Researcher: The target is a bacterial DUF370 domain-containing protein: MYLHLGNNYVIKNSEIIGIFDIRNKRTNLYRLFLKPQLGTSKVLDLTDAYPPASCIVTSDKIILSGISSKTLMNR

The starting antibody Fv, numbered sequentially along each chain, is: VH: QVQLVQSGAEVKKPGASVKVSCKASGYDFLGYYIHWVRQAPGQGLEWMGRINPQDIPTKYAPRLQDRVTMTRDTSTSTVYMELSSLRSEDTAVYYCARRGWGDSWSLDVWGQGTTVTVSS VL: DVVMTQSPLSLPVTLGQPASISCKSSQSLVNSEGYTFLNWFQQRPGQSPRRLIYKVSDRDSGVPDRFSGSGSGTDFTLKISRVEAEDVGVYYCMQNLDYPWTFGQGTRLEIK

Computed backbone of the complex, before any changes:
């Protein structure tokens, strides 16, 4: 099964390790995990003009989506 | 230092193609989008499209989408813009520019520009 | 496409005096999160464009505080409080909300 992450990008559900809300930039998830990796090849940015709402962690990439984690998990 | 260095000036005949290179240095090439913007002599700026060096579909300006192709070579940290079926109206300086991170999402670093002249 | 309209297109200014450049968009540049996607670039003679201001009013690093941006929705203004000789060039507004990204026609600032 496939999940649409925005920007015409789809991923197999089996590749997803986790989907996390990143809108609160004061969390340890944002500050200690995500922020140090921004602007590197580990991050695939699908957000264009929208602030990132969620990150989707796979074995080899962190994918930034403008679609909320709640919305993605209900798809 | 973050830097975008473009290939040298080109003179082309109508109907030919041109391929301009943009070599990135001083940052993680795969982490940033690169945009192309051109400027005809004495004219304003026109956005041509953008490429992510990773596997995200490239987007092109609708007016150019049937003539422009953007590609990249990760081994050399280089993006390319190829414009085919050249016309005199394509005479311009062609810029590559990097989209920044943070809260701006706009073009924070620009190449020096590549002059392309299309003349009979 | 979002049309960006600048005025004036030519702006002669006496050294040391203020300058003001208007930019209007054909539709709102505000996204669903309340962010406004309006930028200003400076292009000095013979140089590449340089970003001055993003998000309407945030100055880029190294931009003097005599440059300020303001506005909302569809109406935006770039002000230079005291024009200096190094400010000669062409100023462009740009929207980066929707593709294709679009620029204003440019405002040529000259010293009288």
């Amino acid at each position: 099964m496939y999940l649409h992450l925005g920007n015409n990008y789809v991923i197999k559900n089996s590749e997803i390790i986790g989907i996390f809300d990143i809108r609160n930039k004061r969390t340890n998830l944002y500050r200690l995990f995500l922020k140090p990796q921004l602007g590197t090849s580990k991050v695939l940015d699908l957000t264009d003009a929208y602030p990132p709402a969620s990150c989707i962690v796979t074995s080899d990439k962190i994918i930034l989506s403008g679609i909320s984690s709640k919305t993605l998990m209900n798809r | 230092q973050v830097q975008l260095v473009q290939s040298g000036a080109e003179v082309k005949k109508p109907g030919a193609s041109v391929k301009v290179s943009c070599k990135a240095s001083g940052y993680d090439f795969l982490g940033y989008y690169i945009h192309w913007v051109r400027q005809a002599p004495g004219q304003g700026l026109e956005w041509m499209g953008r490429i992510n060096p990773q596997d995200i579909p490239t987007k092109y300006a609708p007016r150019l989408q049937d003539r422009v192709t953007m590609t990249r070579d990760t081994s050399t940290s280089t993006v390319y813009m190829e414009l085919s079926s050249l016309r005199s109206e394509d005479t311009a300086v062609y810029y590559c520019a990097r989209r920044g991170w943070g809260d701006s999402w706009s073009l924070d670093v620009w190449g020096q520009g590549t002059t392309v002249t299309v003349s009979s | 496409d979002v049309v960006m309209t600048q005025s004036p297109l030519s702006l002669p200014v006496t050294l040391g005096q203020p300058a003001s450049i208007s930019c209007k968009s054909s539709q709102s540049l505000v996204n669903s999160e309340g962010y406004t996607f309006l930028n200003w670039f400076q292009q000095r003679p013979g140089q590449s464009p340089r970003r001055l201001i993003y998000k309407v009013s945030d100055r880029d690093s190294g931009v003097p505080d005599r440059f300020s941006g303001s506005g909302s929705g569809t109406d935006f203004t770039l002000k230079i409080s005291r024009v200096e000789a190094e400010d000669v060039g062409v100023y462009y507004c740009m929207q980066n909300l929707d593709y294709p990204w679009t620029f204003g026609q440019g405002t040529r600032l000259e010293i009288k």

Modeller: All structures and binding outcomes here are computed, with no experiment behind them.

Researcher: With H: and L: marking the binder's heavy and light chains, how does histidine in place of H:Asp28, plus arginine in place of H:Tyr33, look for binding?

Modeller: Poor; predicted binding deteriorates sharply. Originally, H:Asp28 hydrogen-bonds to the backbone of target Ser41, and H:Tyr33 to that of target Asp45. The candidate cannot be placed reliably, so its contacts are unknown. The starting design remains our template, the best so far.

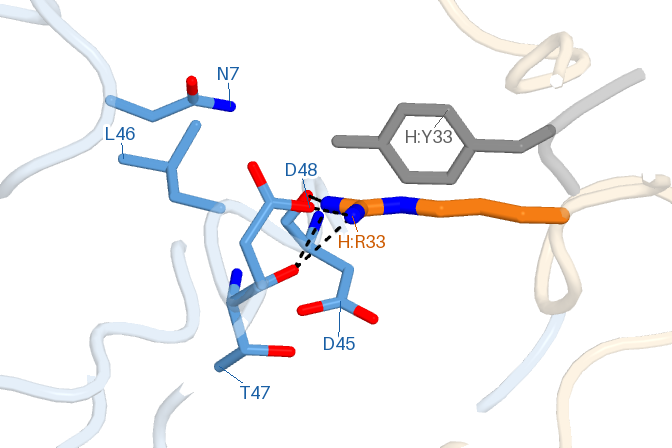
Arginine in place of H:Tyr33 near target Asp45 and Asp48, with the old side chain gray, the new orange and target residues blue. In every panel, a dashed line is a polar contact in that particular model; some don't hold up in repeat predictions, and the text doesn't count them.

Researcher: Is the candidate with aspartate in place of H:Gly102 predicted to be the better binder?

Modeller: Yes, predicted better, and it becomes the template. Neither residue at this CDR-H3 position touches the target steadily here, so the contacts don't explain the gain.

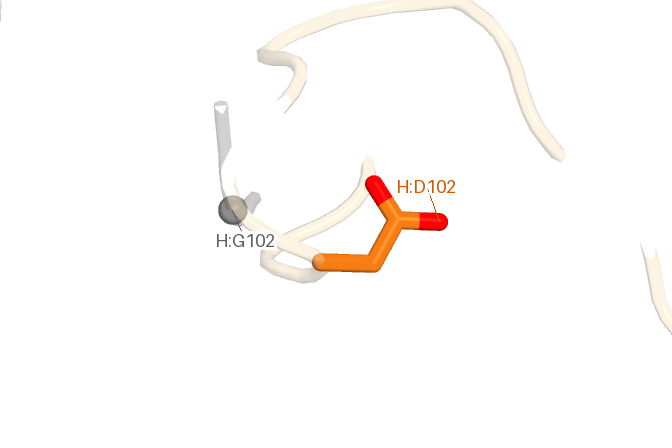
Aspartate in place of H:Gly102, with no target residue close enough to draw.

Researcher: Is binding enhanced by tryptophan in place of H:Gln54 and tyrosine in place of H:Ile56?

Modeller: No, predicted binding is greatly diminished. In CDR-H2, glutamine hydrogen-bonds to target Lys61 and the Val43 backbone. Both aromatics still lie against target Leu44, and the tyrosine reaches target Tyr9, but glutamine's bonds disappear. Added bulk seems a poor exchange for them.

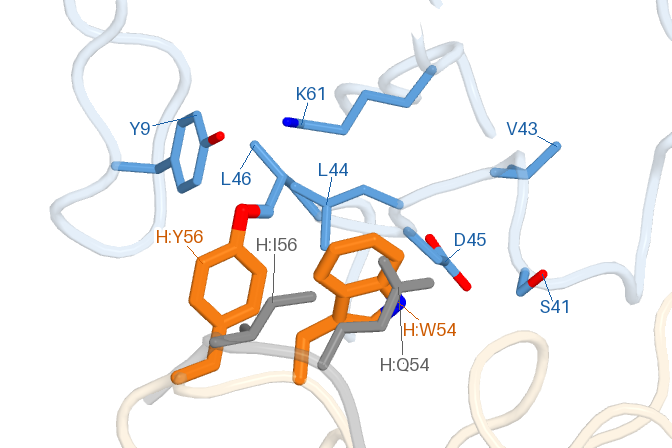
Tryptophan in place of H:Gln54 and tyrosine in place of H:Ile56, near target Tyr9, Leu44 and Lys61.

Researcher: How does phenylalanine in place of L:Tyr99 look?

Modeller: Unremarkable, with predicted binding about unchanged, so the template stays. Either ring in CDR-L3 rests against target Asp48, suggesting the hydroxyl matters little.

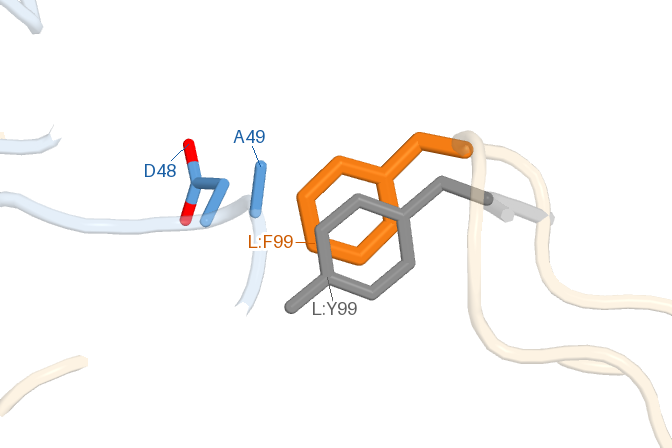
Phenylalanine in place of L:Tyr99, beside target Asp48 and Ala49.

Researcher: Do threonine in place of H:Gln54 and asparagine in place of L:Glu33 make a better binder?

Modeller: No, predicted far worse. The shorter threonine loses glutamine's hydrogen bonds and only grazes target Leu44. In CDR-L1, asparagine brushes target Arg23 and Pro51, where glutamate has no steady contact. The heavy-chain loss is the likelier cause, though it isn't isolated.

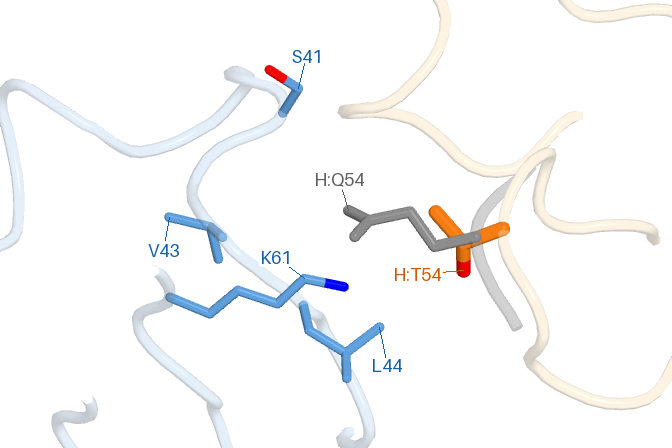
Threonine in place of H:Gln54, near target Val43, Leu44 and Lys61.

Researcher: Is binding enhanced by leucine in place of both H:Gln54 and L:Asn96?

Modeller: No, it is predicted to diminish. H:Leu54 keeps contact with target Leu44, but its hydrocarbon side chain cannot reproduce the amide's hydrogen bonds. L:Leu96 in CDR-L3 merely skims target Ala49, as the asparagine does.

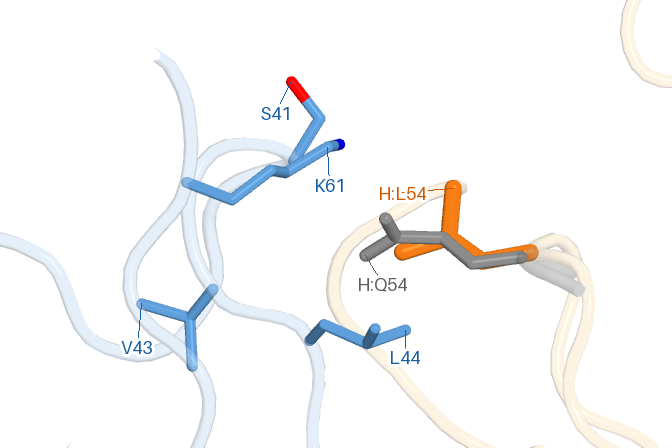
Leucine in place of H:Gln54, near target Val43, Leu44 and Lys61.

Researcher: How do isoleucine in place of H:Trp101 and arginine in place of L:Glu33 look?

Modeller: Promising: predicted binding improves, and both enter the template. Isoleucine keeps tryptophan's contacts with target Leu38 and Gly39 but gives up Asp45 and Leu64. Unlike glutamate, arginine settles against target Arg23 and Pro51 and hydrogen-bonds to the Pro52 backbone. Its reach and ability to donate hydrogen bonds may help, though either substitution could be responsible.

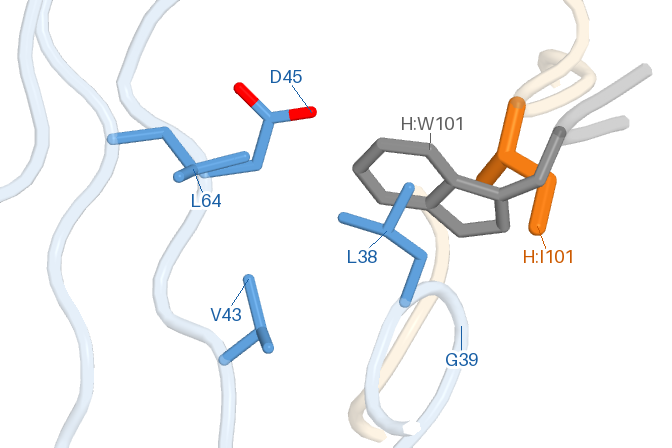
Isoleucine in place of H:Trp101, near target Leu38, Gly39, Asp45 and Leu64.

Researcher: Is the candidate with tyrosine in place of H:Gln54 the better binder?

Modeller: No, predicted worse. Tyrosine leans on target Leu44 and Lys61 and bonds to the Ser41 backbone, but loses the hydrogen bonds to Val43 and Lys61. As a lone substitution, it is the clearest sign that glutamine's particular geometry matters.

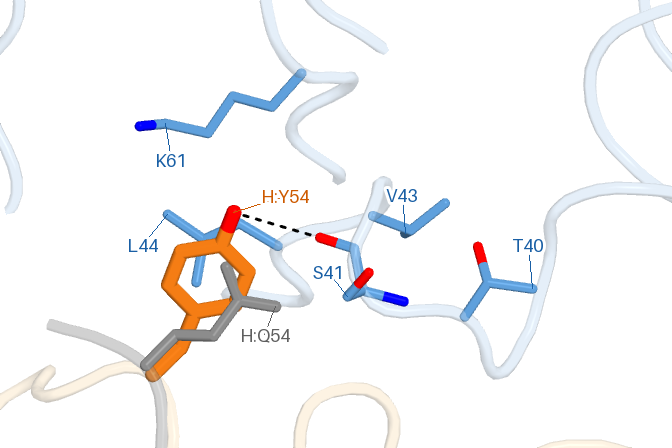
Tyrosine in place of H:Gln54, near target Ser41, Leu44 and Lys61.

Researcher: Is binding enhanced by asparagine in place of H:Asp28 and threonine in place of H:Tyr33?

Modeller: No, modelled binding falls steeply. In CDR-H1, asparagine keeps target Thr40 but loses Ser41. Threonine makes none of tyrosine's contacts with target Asp45 and Asp48, probably because it is too short.

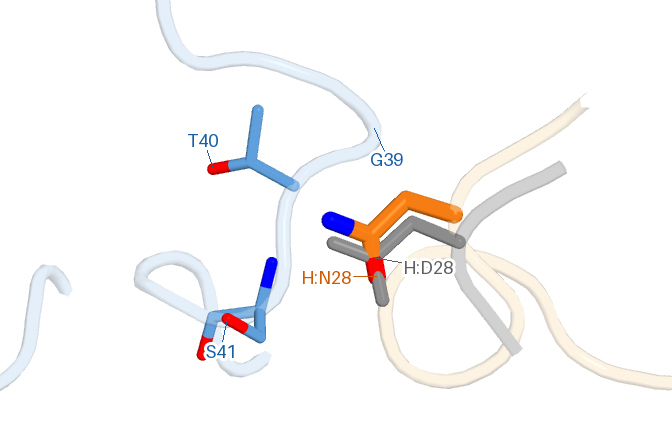
Asparagine in place of H:Asp28, near target Thr40 and Ser41.

Researcher: How do glutamate in place of H:Asp103 and histidine in place of L:Asn31 look?

Modeller: Promising: computed binding improves, making this the template. The longer glutamate keeps the salt bridge to target Lys25 and also lies against that lysine. Histidine meets target Tyr50 and Pro51, whereas asparagine only grazes the proline. Closer packing at either site could explain the gain.

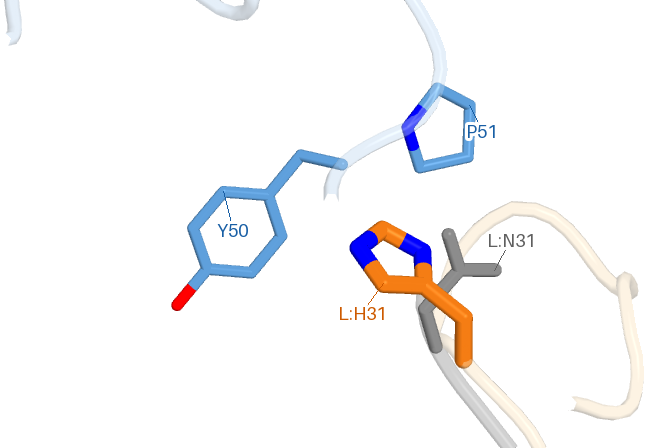
Histidine in place of L:Asn31, beside target Tyr50 and Pro51.

Researcher: Do isoleucine in place of H:Leu30 and lysine in place of L:Tyr35 give a better binder?

Modeller: No, predicted much worse. Their respective contacts with target Ser41 and Pro51 persist, leaving the drop unexplained. One possibility is that flexible, charged lysine suits proline less well than a flat aromatic ring does.

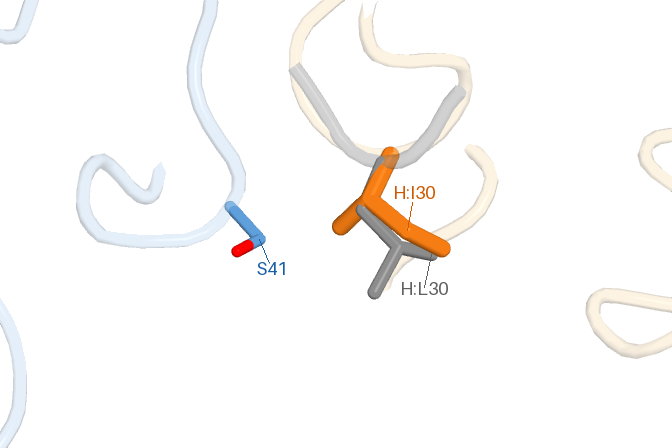
Isoleucine in place of H:Leu30, beside target Ser41.

Researcher: Is binding enhanced by phenylalanine in place of H:Tyr33 and lysine in place of H:Trp105?

Modeller: No, it is expected to weaken. Without the hydroxyl, phenylalanine loses the bond to target Asp45's backbone. Lysine gains a salt bridge to target Asp45 and hydrogen bonds to Thr47 and Tyr50, but abandons tryptophan's packing against Pro51 and Pro52. H:Asp102, which in the current template forms salt bridges with target Lys25 and Lys35 and a hydrogen bond with Tyr30, loses those too. The new bonds apparently don't compensate.

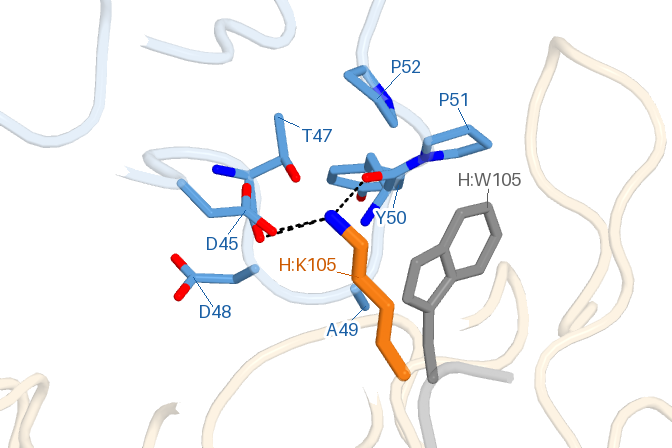
Lysine in place of H:Trp105, near target Asp45, Thr47, Pro51 and Pro52.

Researcher: How do glutamine in place of H:Tyr33 and alanine in place of H:Asp102 look?

Modeller: Poor; predicted binding deteriorates. Glutamine hydrogen-bonds to target Asp48 but lets go of Asp45. Alanine has no carboxylate for target Lys25, Lys35 and Tyr30, and scarcely reaches Leu38. Either loss could matter.

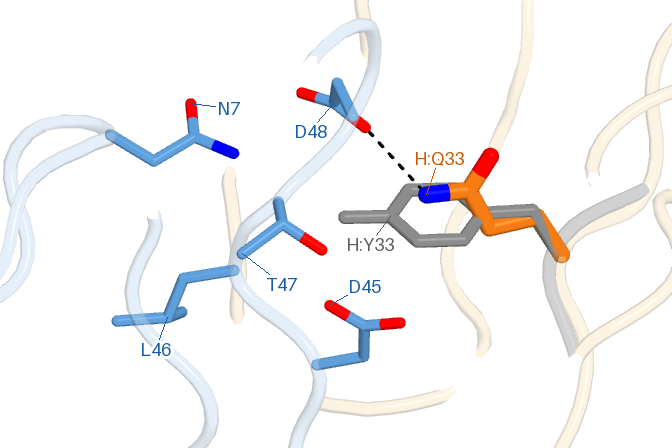
Glutamine in place of H:Tyr33, near target Asp45 and Asp48.

Researcher: Is the candidate with tryptophan in place of H:Tyr33 and histidine in place of H:Ile101 the better binder?

Modeller: No, predicted far worse. Tryptophan retains tyrosine's contacts and adds target Leu46, while histidine keeps target Leu38 and adds Gly39 and a hydrogen bond to Asp45. However, salt bridges vanish between H:Lys59 and target Asp48, and between H:Asp102 and target Lys35. The larger residues may disturb the surrounding fit.

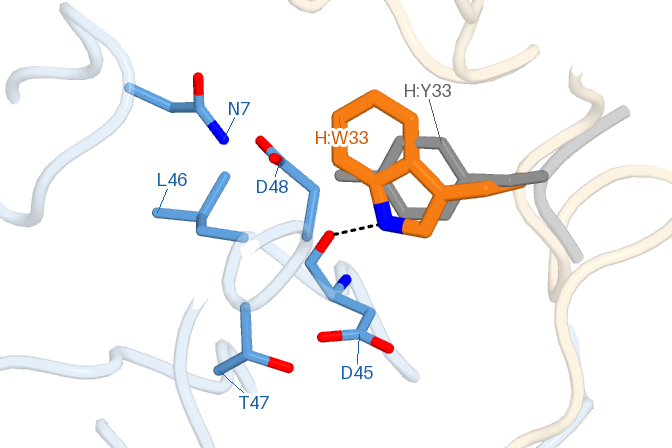
Tryptophan in place of H:Tyr33, near target Asp45, Leu46 and Asp48.

Researcher: Is binding enhanced by leucine in place of H:Gly31 and phenylalanine in place of H:Ile101?

Modeller: No, predicted binding is greatly diminished. In the template, the glycine skims target Gly39 and Thr40, and the isoleucine touches neighbouring Leu38. Crowding that target loop is plausible, but there is no dependable pose to show it.

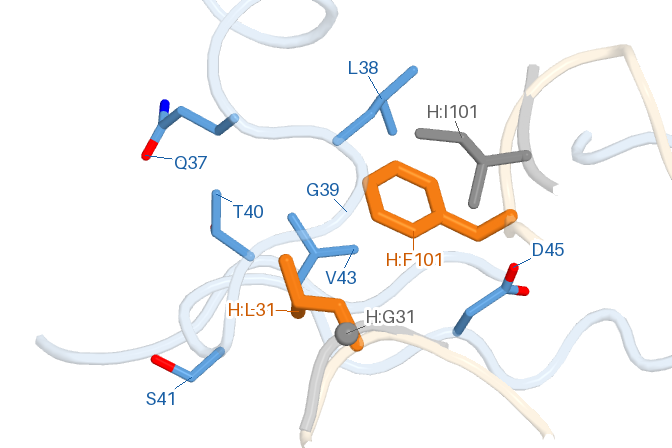
Leucine in place of H:Gly31 and phenylalanine in place of H:Ile101, overlaid on the template's pose near target Leu38, Gly39 and Thr40.

Researcher: How do histidine in place of H:Tyr33 and valine in place of L:Tyr35 look?

Modeller: Poor; computed binding deteriorates sharply. Histidine bonds to the target backbone at Asp45 and Thr47 but lacks tyrosine's packing, and the small valine loses target Pro51. H:Asp102 also loses its bonds to target Lys25 and Tyr30, so several losses may contribute.

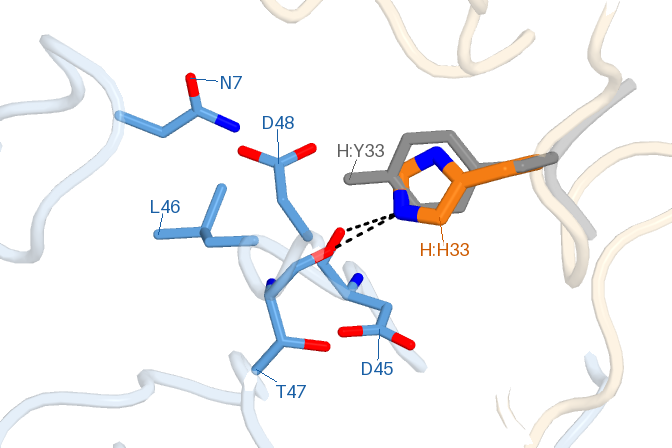
Histidine in place of H:Tyr33, near target Asp45 and Thr47.

Researcher: Which design is best overall?

Modeller: The one carrying H:Ile101, H:Asp102, H:Glu103, L:His31 and L:Arg33, predicted to bind far better than the start, with a confidently modelled interface: VH: QVQLVQSGAEVKKPGASVKVSCKASGYDFLGYYIHWVRQAPGQGLEWMGRINPQDIPTKYAPRLQDRVTMTRDTSTSTVYMELSSLRSEDTAVYYCARRGIDESWSLDVWGQGTTVTVSS VL: DVVMTQSPLSLPVTLGQPASISCKSSQSLVHSRGYTFLNWFQQRPGQSPRRLIYKVSDRDSGVPDRFSGSGSGTDFTLKISRVEAEDVGVYYCMQNLDYPWTFGQGTRLEIK

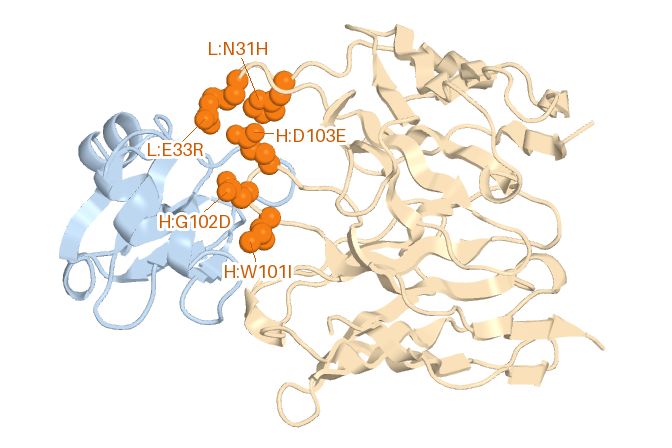
The final complex, with the target pale blue, the binder pale orange and side chains that differ from the start as orange spheres.

Researcher: What does this target want from a binder?

Modeller: Along the target's Val43 to Asp45 strand, the predictions favor the well-placed hydrogen bonds of H:Gln54 and H:Tyr33. Every candidate replacing either fares worse, although H:Tyr33 is never changed alone. They also favor complementary charges: H:Arg50, H:Lys59 and H:Arg99 facing target Asp45 and Asp48, and acidic H:Asp102 and H:Glu103 facing the target's Lys25 and Lys35 patch.

Around target Tyr50, Pro51 and Pro52, the favored design offers rings from H:Trp105, L:His31, L:Tyr35 and L:Phe37, plus backbone hydrogen bonds from L:Arg33. At the target's Leu38 to Ser41 loop, it keeps H:Asp28 for hydrogen bonding, H:Gly31 small, and H:Leu30 and H:Ile101 aliphatic.

The predictions argue against removing the rings beside the prolines, adding bulk at H:Gly31 and H:Ile101 together, or gaining new contacts at the expense of existing hydrogen bonds and salt bridges.